# Fitting an antibody to a Flavobacterium DUF4878 protein

A site built mostly from β-strands poses a mixed chemical problem. On this one, lysines and glutamates lay among small hydroxyl-bearing residues and hydrophobic side chains. Covering hydrophobic surface is generally favorable, but covering a charge or a polar group strips away its water, a cost that the binder must repay with a suitable partner.

The target was a DUF4878 domain-containing protein from Flavobacterium: MKKNYILILVFFILTLNSCSNSPQIKAESAVKDYLQENLNNPDSYCPISFSKVKTFSSGTNTSYSITHVYSLLNSDKDRVKMTVSFLLNTDFTLQEVELITINGDYGLM

The starting design was an antibody Fv: VH: QVQLQESGPGLVEPSGTLSLTCAVSGGSSSSDVWLTWVRQTPGTGLEWIGEINLDGRTYYNPSLKSRVTISVDKSKNQFSLKLSSVIAADTAAYYCARDKDGTGVVVYWGQGTLVTVSS VL: DIQMTQSPSSLSASVGDRVSITCRASQNIIFFLNWYQQKPGKAPKLLINAASNLQSGVPSRVSGSGSGTDFTLTISSLQSEDFATYYCQQDIVPPYTFGQGTKVEIK

Co-folded model of the target and the binder:
Amino acid sequence: MKKNYILILVFFILTLNSCSNSPQIKAESAVKDYLQENLNNPDSYCPISFSKVKTFSSGTNTSYSITHVYSLLNSDKDRVKMTVSFLLNTDFTLQEVELITINGDYGLM
Amino acid sequence: QVQLQESGPGLVEPSGTLSLTCAVSGGSSSSDVWLTWVRQTPGTGLEWIGEINLDGRTYYNPSLKSRVTISVDKSKNQFSLKLSSVIAADTAAYYCARDKDGTGVVVYWGQGTLVTVSS
Amino acid sequence: DIQMTQSPSSLSASVGDRVSITCRASQNIIFFLNWYQQKPGKAPKLLINAASNLQSGVPSRVSGSGSGTDFTLTISSLQSEDFATYYCQQDIVPPYTFGQGTKVEIK
């Protein structure tokens, strides 16, 4: 493995050698990308956790469901914690977003 | 047929470390599989401890997060649970369970193992 | 944590009875609700995922319904093998919390 370009190539090669991109990895990336593109203040975005991806089928349609906990600064500069459910199409484009809690204690406190 | 078997010491001293292994056999070895640890105390019901996939992504119950480690050894198809600084309230039956082929739906369960925290 | 509250905590019933067990989530869980059956000395067995999706090998007398915060497990004609403890569990937000259980006993 080579040195400086190895950090880029090694990460890419090790990813190819160990495992293909899983639905989990793709769903997490799609959610992060959506938030970076759509938040009013994306620089304040701080990921906290994800759920595991669940496969959800309705008739012939298959979707991925993932829950994400993150924080961001609101317009008053207060940090708020968001718990949001994301429904993704099989190509990992966003299908639906549903807010579960804002600053809610989902059992951490 | 997927089969799971928990193993490890049944007795742990207070302040010690609970250490369990889940051996997984049978079924498909494909892709993004999730293993879950759940415990059950007499009279209190079921408590989700955490989960891990074959990529090593790990999610913990926040109530246990400071004391719990879940890990995977892909070469042995084995999953581990370690719970440090144990107290009497950690006495429970411990189960490992597995999802159906990466769907995230937990279907397969081990038979469970009782761990007692006692001096 | 999302609290899951089951009702009743226990019930006595006879073979052939219709029984219903309710589960209430402290906040919206959409339809991400599982039902488990557990017999003494055995691991839990998944009956239903996603509120109403019956698992393979589970008899059709068992059904689930509900969405949002209120969910119901129904056994339309109780059989001897149905005497067990039943648990609901949400799996939308970690930690995936369980209800306290409902013990179904023979009358």
């Amino acid at each position: 493995m080579k040195k400086n370009y190895i950090l880029i190539l090694v990460f890419f090669i090790l990813t190819l050698n160990s495992c293909s991109n899983s639905p989990q990895i793709k769903a997490e990336s799609a959610v992060k990308d959506y938030l970076q593109e759509n938040l009013n203040n994306p620089d304040s975005y701080c990921p906290i956790s994800f759920s595991k991806v669940k496969t959800f089928s309705s008739g012939t349609n298959t979707s991925y469901s993932i829950t994400h906990v993150y924080s961001l600064l609101n317009s008053d500069k207060d940090r708020v914690k968001m718990t949001v459910s994301f429904l993704l199409n099989t190509d990992f484009t966003l299908q639906e977003v549903e807010l579960i809690t804002i600053n809610g204690d989902y059992g951490l406190m | 047929q997927v089969q799971l078997q928990e193993s490890g010491p049944g007795l742990v001293e207070p302040s010690g470390t609970l250490s369990l292994t889940c051996a997984v056999s049978g079924g498909s070895s494909s892709s993004d599989v999730w293993l879950t640890w759940v415990r059950q105390t007499p009279g209190t019901g079921l408590e989700w401890i955490g989960e891990i996939n074959l990529d090593g992504r790990t999610y913990y119950n926040p109530s246990l997060k400071s004391r719990v480690t879940i890990s995977v050894d892909k070469s042995k198809n084995q999953f581990s649970l370690k719970l440090s600084s144990v107290i009497a309230a950690d006495t429970a039956a411990y189960y490992c369970a597995r999802d159906k082929d990466g769907t995230g739906v937990v279907v397969y369960w081990g038979q469970g193992t009782l761990v007692t925290v006692s001096s | 944590d999302i609290q899951m509250t089951q009702s009743p905590s226990s019930l006595s019933a006879s073979v052939g009875d219709r029984v219903s067990i309710t589960c209430r989530a402290s906040q919206n869980i959409i339809f991400f609700l599982n039902w488990y059956q557990q017999k003494p000395g055995k691991a839990p067995k998944l009956l239903i995922n996603a509120a109403s999706n019956l698992q393979s090998g589970v008899p059709s007398r068992v059904s689930g319904s509900g969405s949002g915060t209120d969910f119901t497990l129904t056994i339309s004609s109780l059989q001897s093998e149905d005497f067990a403890t039943y648990y609901c569990q949400q799996d939308i937000v970690p930690p995936y919390t369980f209800g306290q259980g409902t013990k179904v006993e023979i009358k």

Every verdict on binding came from a prediction about the interface, and the structures too were computed, not measured.

A script chose the substitutions, building each candidate on the working design, the best one up to that point. Numbering is sequential along each chain and follows no antibody scheme. Binder residues carry VH or VL; all others belong to the target.

## 1. VH p.Arg57Gln + VL p.Val93Met

This candidate underperformed the starting design in silico. VH Arg57, in CDR-H2, had rested against target Gln24 and formed a salt bridge with Glu28, whereas the shorter, neutral glutamine only grazed them. VL Met93, in CDR-L3, met Thr83 as valine had. The lost charge pair was a plausible cause, though neither substitution was tested alone.

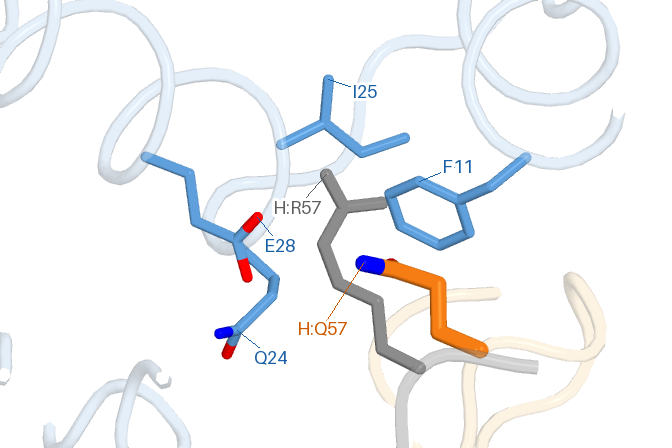
VH p.Arg57Gln near target Gln24, Ile25 and Glu28, with the old side chain gray, the new one orange and target residues blue. In every panel, a dashed line is a polar contact in that particular model; the description keeps to bonds found in a majority of the models.

## 2. VL p.Phe31Met + VL p.Asp91Thr

Computed binding went down sharply. In the starting design, VL Phe31 in CDR-L1 lay against target Phe56, while VL Asp91 in CDR-L3 touched Lys54 and made a backbone hydrogen bond to it. The candidate could not be placed reliably on the target, so the fate of those contacts was unknown.

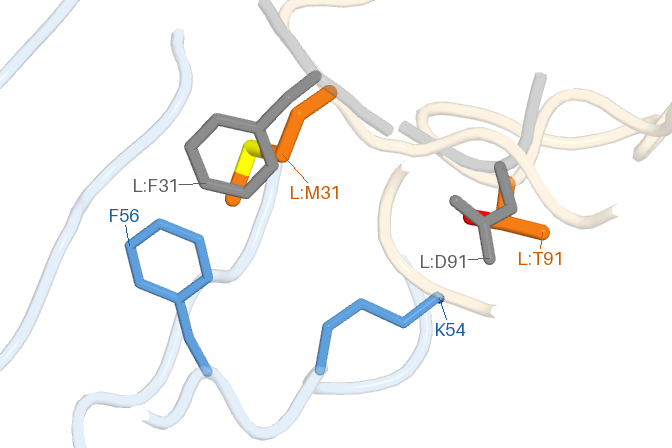
VL p.Phe31Met + VL p.Asp91Thr with target Lys54 and Phe56.

## 3. VH p.Arg57Tyr + VH p.Gly102Val + VL p.Ile92Val

These substitutions were expected to hurt. VH Tyr57 gave up the salt bridge to Glu28. VL Val92 kept the backbone hydrogen bond to Thr67 but, one carbon smaller, no longer reached Ile100. A new backbone hydrogen bond from VH Val102 in CDR-H3 to Thr55, and a salt bridge from VH Asp99 to Lys52, apparently did not compensate.

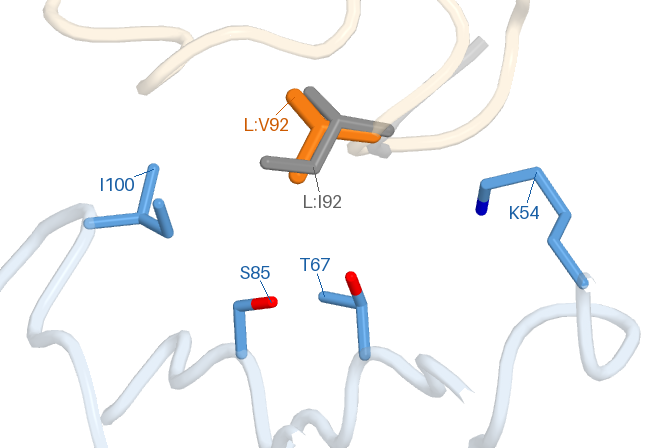
VL p.Ile92Val with target Thr67, Ser85 and Ile100.

## 4. VH p.Tyr59Asp + VL p.Val93Ile

By the model, this candidate was more likely to bind, and it became the working design. VH Tyr59 in CDR-H2 had hydrogen-bonded to Gln24 and Glu28 and leaned on Phe50 and Ser51; aspartate merely brushed Phe50. VL Ile93 contacted Val69 instead of Thr83, a reasonable hydrophobic match. With so much contact surrendered, however, the structures did not readily explain the gain.

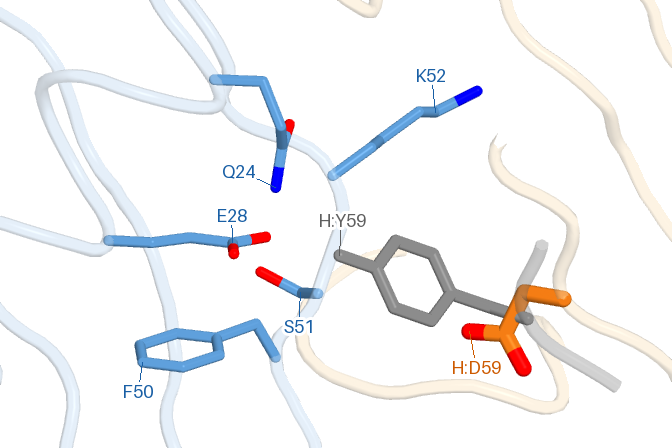
VH p.Tyr59Asp with target Gln24, Glu28, Phe50 and Ser51.

## 5. VL p.Phe31Tyr + VL p.Tyr96Arg

The pair underperformed the new working design by a wide margin in silico. VL Phe31 had contacted Phe56, and VL Tyr96 in CDR-L3 had lain along Lys52, hydrogen-bonding to its backbone. Arginine may have brought a repulsive charge close to that lysine, but no dependable binding geometry emerged to support the idea.

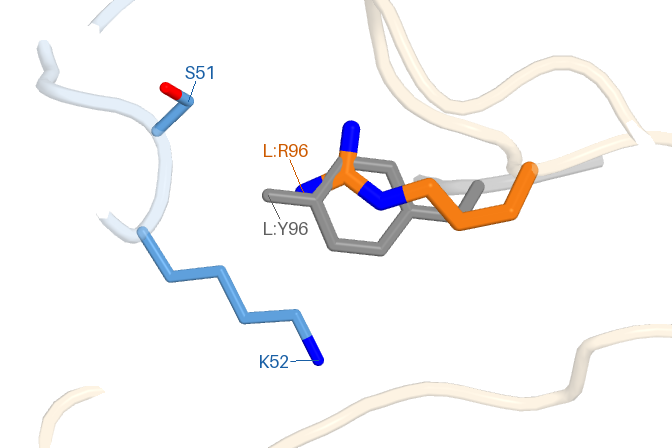
VL p.Tyr96Arg with target Ser51 and Lys52.

## 6. VL p.Asn28Thr + VL p.Pro94Thr

Computed binding went down. VL Asn28 in CDR-L1 had hydrogen-bonded to Glu98, which threonine, with its shorter polar reach, scarcely met. VL Thr94 lost the proline's contact with Ser51, and VL Tyr96 lost its bond to the Lys52 backbone. Removing the rigid proline may have loosened CDR-L3.

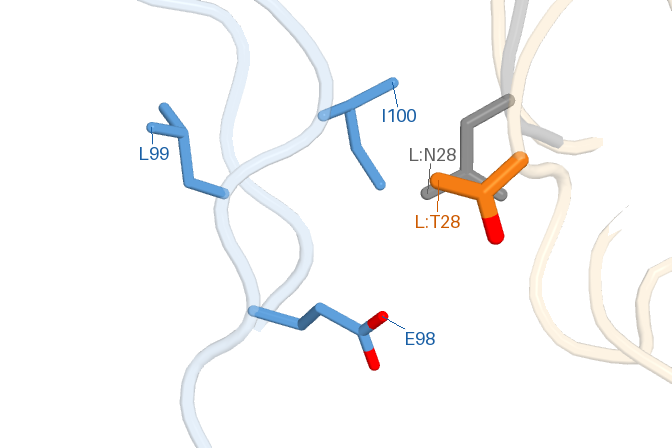
VL p.Asn28Thr with target Glu98, Leu99 and Ile100.

## 7. VH p.Gly102Asp + VH p.Val105Ile + VL p.Phe32Leu

This combination was expected to help and was carried forward. In CDR-H3, VH Val105 had made no consistent contact, but the larger isoleucine reached Lys54 and Phe56. In CDR-L1, VL Leu32 kept Phe56 while giving up Lys54 and Ser65. VH Asp102 stayed marginal, near Thr55.

One side chain thus grew as another shrank over the same patch, perhaps improving the fit. Isoleucine suits such a spot because lysine has a hydrocarbon stem beneath its charge.

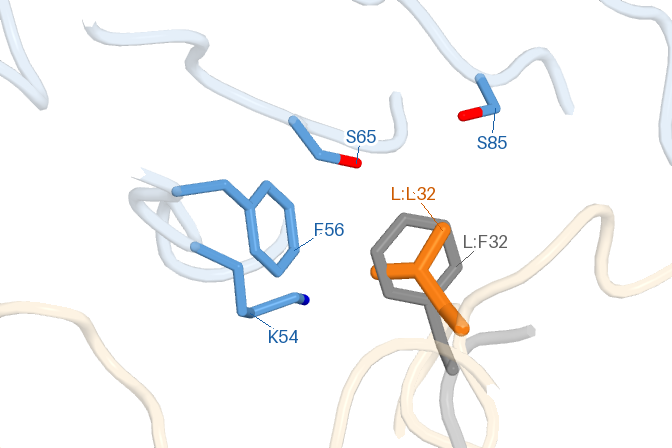
VL p.Phe32Leu with target Lys54, Phe56 and Ser65.

## 8. VH p.Lys100Tyr + VL p.Asn53Arg

The model rated this candidate far less likely to bind. VL Arg53 in CDR-L2 gained a contact with Ser57, while neither residue at VH 100 steadily engaged the target. Further along CDR-H3, VH Gly104 lost its backbone hydrogen bond to Lys52, and VH Thr103 and VH Ile105 lost packing against Thr55 and Lys54, respectively. An indirect disturbance of that loop was one possible explanation.

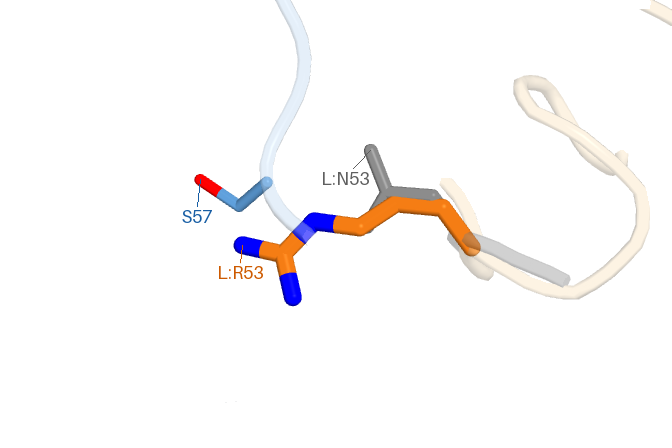
VL p.Asn53Arg near target Ser57, with the old binder laid onto the new pose.

## 9. VH p.Arg57Lys + VL p.Asp91Thr

Computed binding fell steeply. VH Lys57 preserved the arginine's salt bridge to Glu28 and its hydrogen bond to the Phe50 backbone. VL Thr91 still touched Lys54, but lacked both the backbone hydrogen bond and the negative charge. The visible losses pointed toward the VL substitution without clearing its partner.

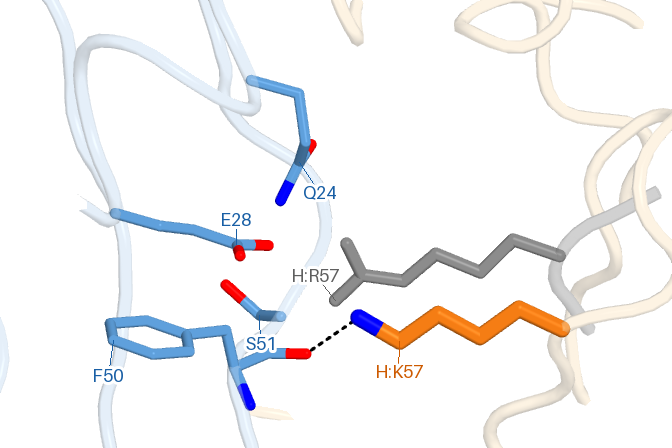
VH p.Arg57Lys with target Gln24, Glu28 and Phe50.

## 10. VH p.Gly104Tyr + VL p.Asn28Gln + VL p.Tyr96Val

These changes were expected to hurt badly. VH Tyr104 spread across Pro23, Gln24, Lys52, Val53 and Thr55, but VH Glu51 lost its salt bridge to Lys52. VL Val96 abandoned the tyrosine's contacts with Lys52 and Lys54, and VL Gln28 turned from Glu98 to Tyr106. The added bulk seemingly could not replace specific partners for the two lysines.

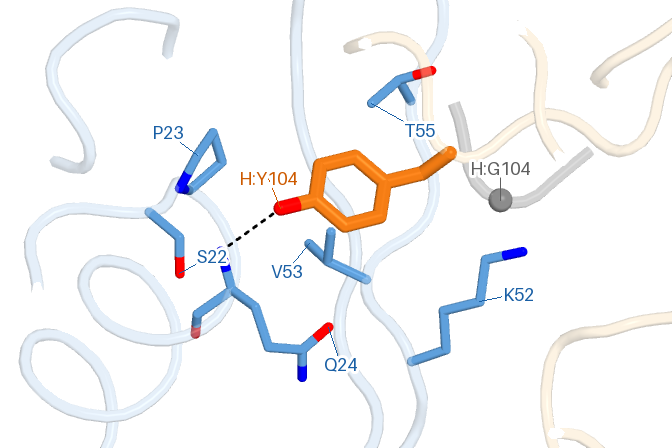
VH p.Gly104Tyr with target Pro23, Gln24, Lys52, Val53 and Thr55.

## 11. VH p.Arg57Lys + VH p.Asp59Phe + VH p.Ile105Asp

In silico, this candidate greatly underperformed. Its contacts looked attractive: VH Phe59 covered Gln24 and Phe50 through Lys52, VH Asp105 paired with Lys54, and VH Lys57 kept Glu28. Yet the hydrogen bond to the Phe50 backbone disappeared, along with the isoleucine's packing on Lys54 and Phe56. Placing a carboxylate by that hydrophobic patch may have cost more than its salt bridge returned.

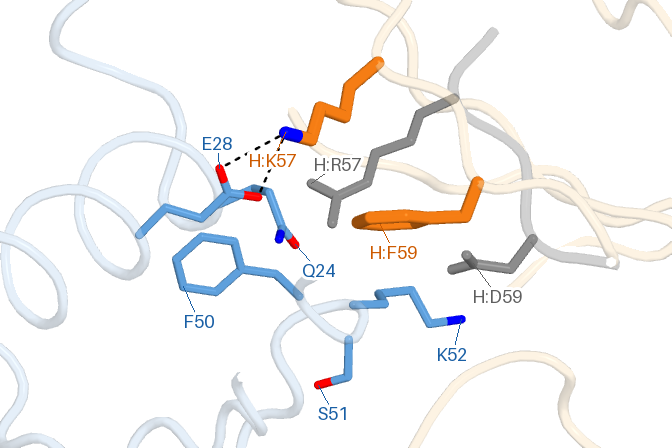
VH p.Arg57Lys + VH p.Asp59Phe with target Gln24, Glu28, Phe50, Ser51 and Lys52.

## 12. VL p.Asp91Gly + VL p.Tyr96Phe

Binding became much less likely, by the model. Both original residues had hydrogen-bonded to Lys54, VL Asp91 through its backbone. The substitutions removed a carboxylate and a hydroxyl, possibly leaving that lysine short of polar neighbors. The predicted complex was too uncertain to show new contacts.

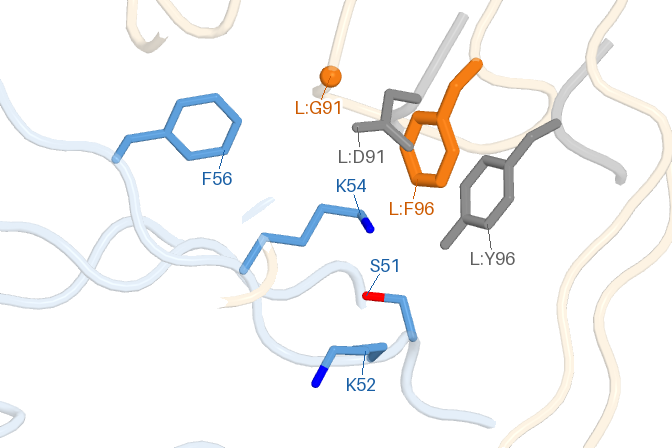
VL p.Asp91Gly + VL p.Tyr96Phe with target Lys52, Lys54 and Phe56.

## 13. VH p.Leu54Tyr + VL p.Asn53Arg

Computed binding went up, making this the working design. Unlike the asparagine, VL Arg53 lay against Phe56 and hydrogen-bonded to the Ser57 backbone, a double role that suits its long, flat-tipped side chain. VH 54 in CDR-H2 made no lasting contact before or after, but VH Asp32 gained a bond to the Gln24 backbone and VH Asp99 paired with Lys52.

The same arginine had appeared in candidate 8, so the accompanying substitution evidently mattered.

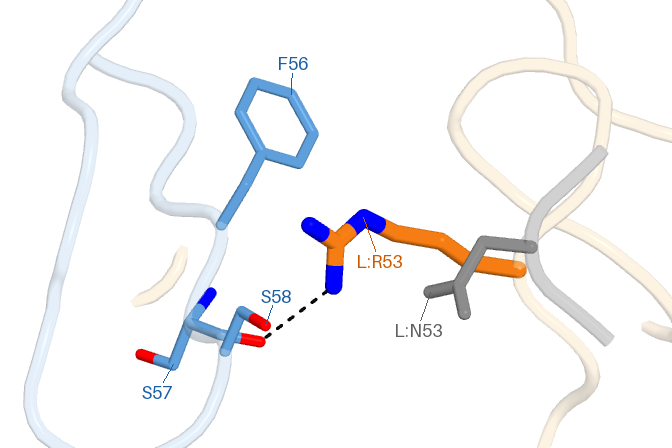
VL p.Asn53Arg with target Phe56, Ser57 and Ser58.

## 14. VH p.Asp32Asn + VL p.Asn49Thr

This pair was expected to hurt. VH Asp32 in CDR-H1 had hydrogen-bonded to Ser22 and the Gln24 backbone; asparagine, a weaker acceptor, kept neither bond. The framework position VL 49 only skimmed Phe56 with either residue, which made the lost carboxylate the likelier cause.

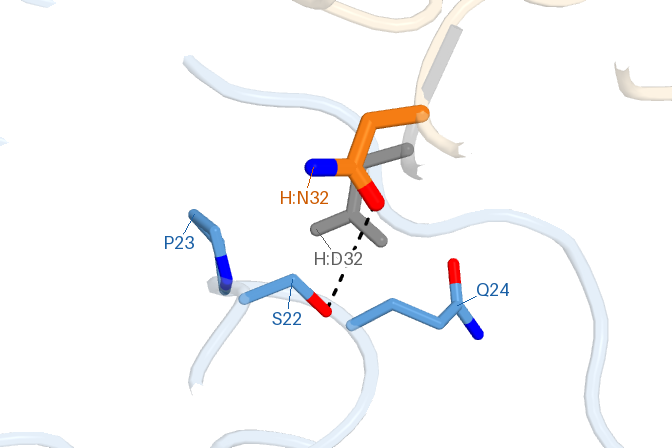
VH p.Asp32Asn with target Ser22, Pro23 and Gln24.

## 15. VH p.Arg57Lys + VL p.Ile30Tyr + VL p.Ile93Phe

Computed binding dropped markedly. VL Tyr30 in CDR-L1 left Ile100 for Leu87 and Glu96 and hydrogen-bonded to Glu98. VL Phe93 added Thr83 and Ile100 to the existing Thr67 contact, while VL Ile92 lost Ile100. VH Lys57 kept the arginine's bonds. The rings may have displaced well-fitted aliphatic packing, but the contacts did not account for so large a decline.

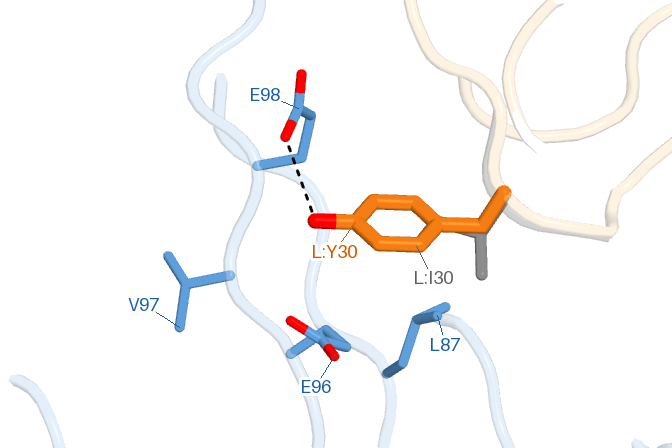
VL p.Ile30Tyr near target Leu87, Glu96 and Glu98, with the old binder laid onto the new pose.

## 16. VH p.Trp34Tyr + VL p.Arg53Asn

The candidate underperformed in silico. VH Tyr34 in CDR-H1 rested on Lys52, as tryptophan had. Restoring VL Asn53 removed the bond to Ser57 and most of the contact with Phe56. This fitted a useful role for arginine in this setting, although the smaller ring at VH 34 could also have contributed.

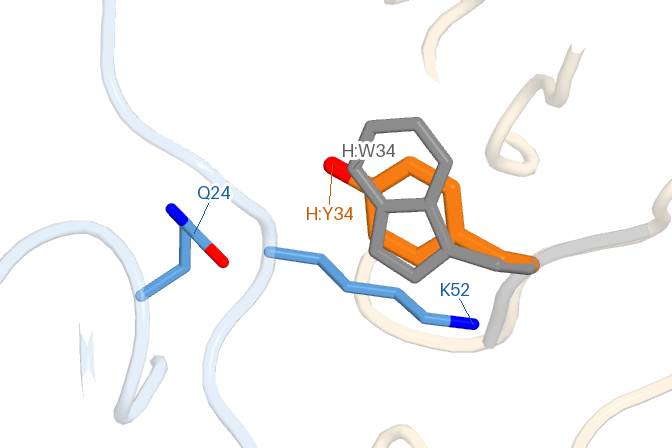
VH p.Trp34Tyr with target Gln24 and Lys52.

## 17. VL p.Asp91Pro + VL p.Ile92Pro

By the model, this candidate was far less likely to bind. VL Asp91 had held Lys54 through a salt bridge and a backbone hydrogen bond, while VL Ile92 had bonded to Thr67 through its backbone and touched Ile100. Proline restricts the backbone and lacks an amide hydrogen, so two in succession may have distorted CDR-L3. No trustworthy structure was available to check this.

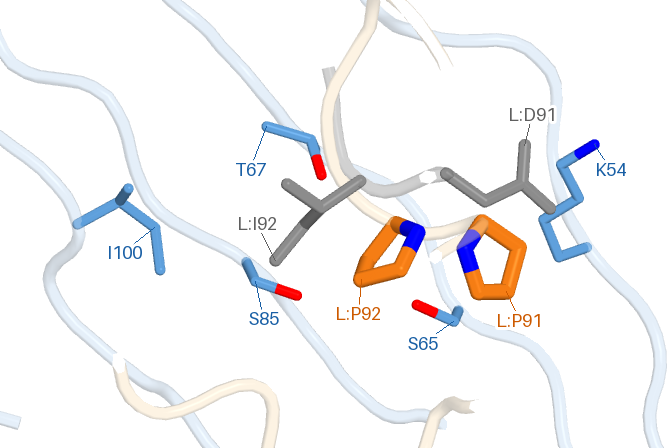
VL p.Asp91Pro + VL p.Ile92Pro with target Lys54, Thr67 and Ile100.

## The resulting design

Candidate 13 was the best overall. It far outperformed the start in silico, and its interface was predicted with confidence. It carried VH p.Leu54Tyr + VH p.Tyr59Asp + VH p.Gly102Asp + VH p.Val105Ile + VL p.Phe32Leu + VL p.Asn53Arg + VL p.Val93Ile, accumulated from candidates 4, 7 and 13.

Its sequence was: VH: QVQLQESGPGLVEPSGTLSLTCAVSGGSSSSDVWLTWVRQTPGTGLEWIGEINYDGRTDYNPSLKSRVTISVDKSKNQFSLKLSSVIAADTAAYYCARDKDDTGIVVYWGQGTLVTVSS VL: DIQMTQSPSSLSASVGDRVSITCRASQNIIFLLNWYQQKPGKAPKLLINAASRLQSGVPSRVSGSGSGTDFTLTISSLQSEDFATYYCQQDIIPPYTFGQGTKVEIK

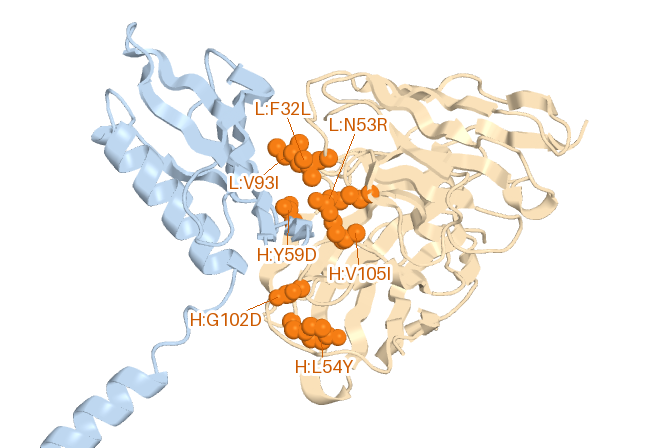
The whole final complex, with the target pale blue, the binder pale orange and side chains that differ from the start as orange spheres.

## What this target wants from a binder

Because substitutions always came in groups, preferences at single positions remained inferences.

The predictions favored surrounding target Lys52 and Lys54 with acids for their charges and nonpolar surfaces for their stems. VH Glu51, VH Asp99 and VH Trp34 served Lys52, while VL Asp91, VL Tyr96, VL Leu32 and VH Ile105 served Lys54. Neighboring Phe56 was covered by VL Phe31, VL Leu32, VL Ala50 and VL Arg53, and Ile100 by the aliphatic VL Ile30 and VL Ile92.

Among the other polar contacts, the predictions favored arginine at VH 57 for Glu28, aspartate at VH 32 for Ser22 and Gln24, and asparagine at VL 28 for Glu98. Backbone hydrogen bonds from VH Thr103, VH Gly104 and VL Ile92 argued for preserving the shape of both CDR3 loops.

The changes to avoid most were replacements of VL Asp91 or VL Tyr96, which always accompanied large predicted losses. Every candidate that replaced VH Arg57 also fared worse, even when lysine retained the charge. Aromatic rings introduced at VH 59, VH 104, VL 30 and VL 93 added contacts in candidates whose computed binding fell sharply, so the predictions favored keeping well-matched partners over simply touching more of the target.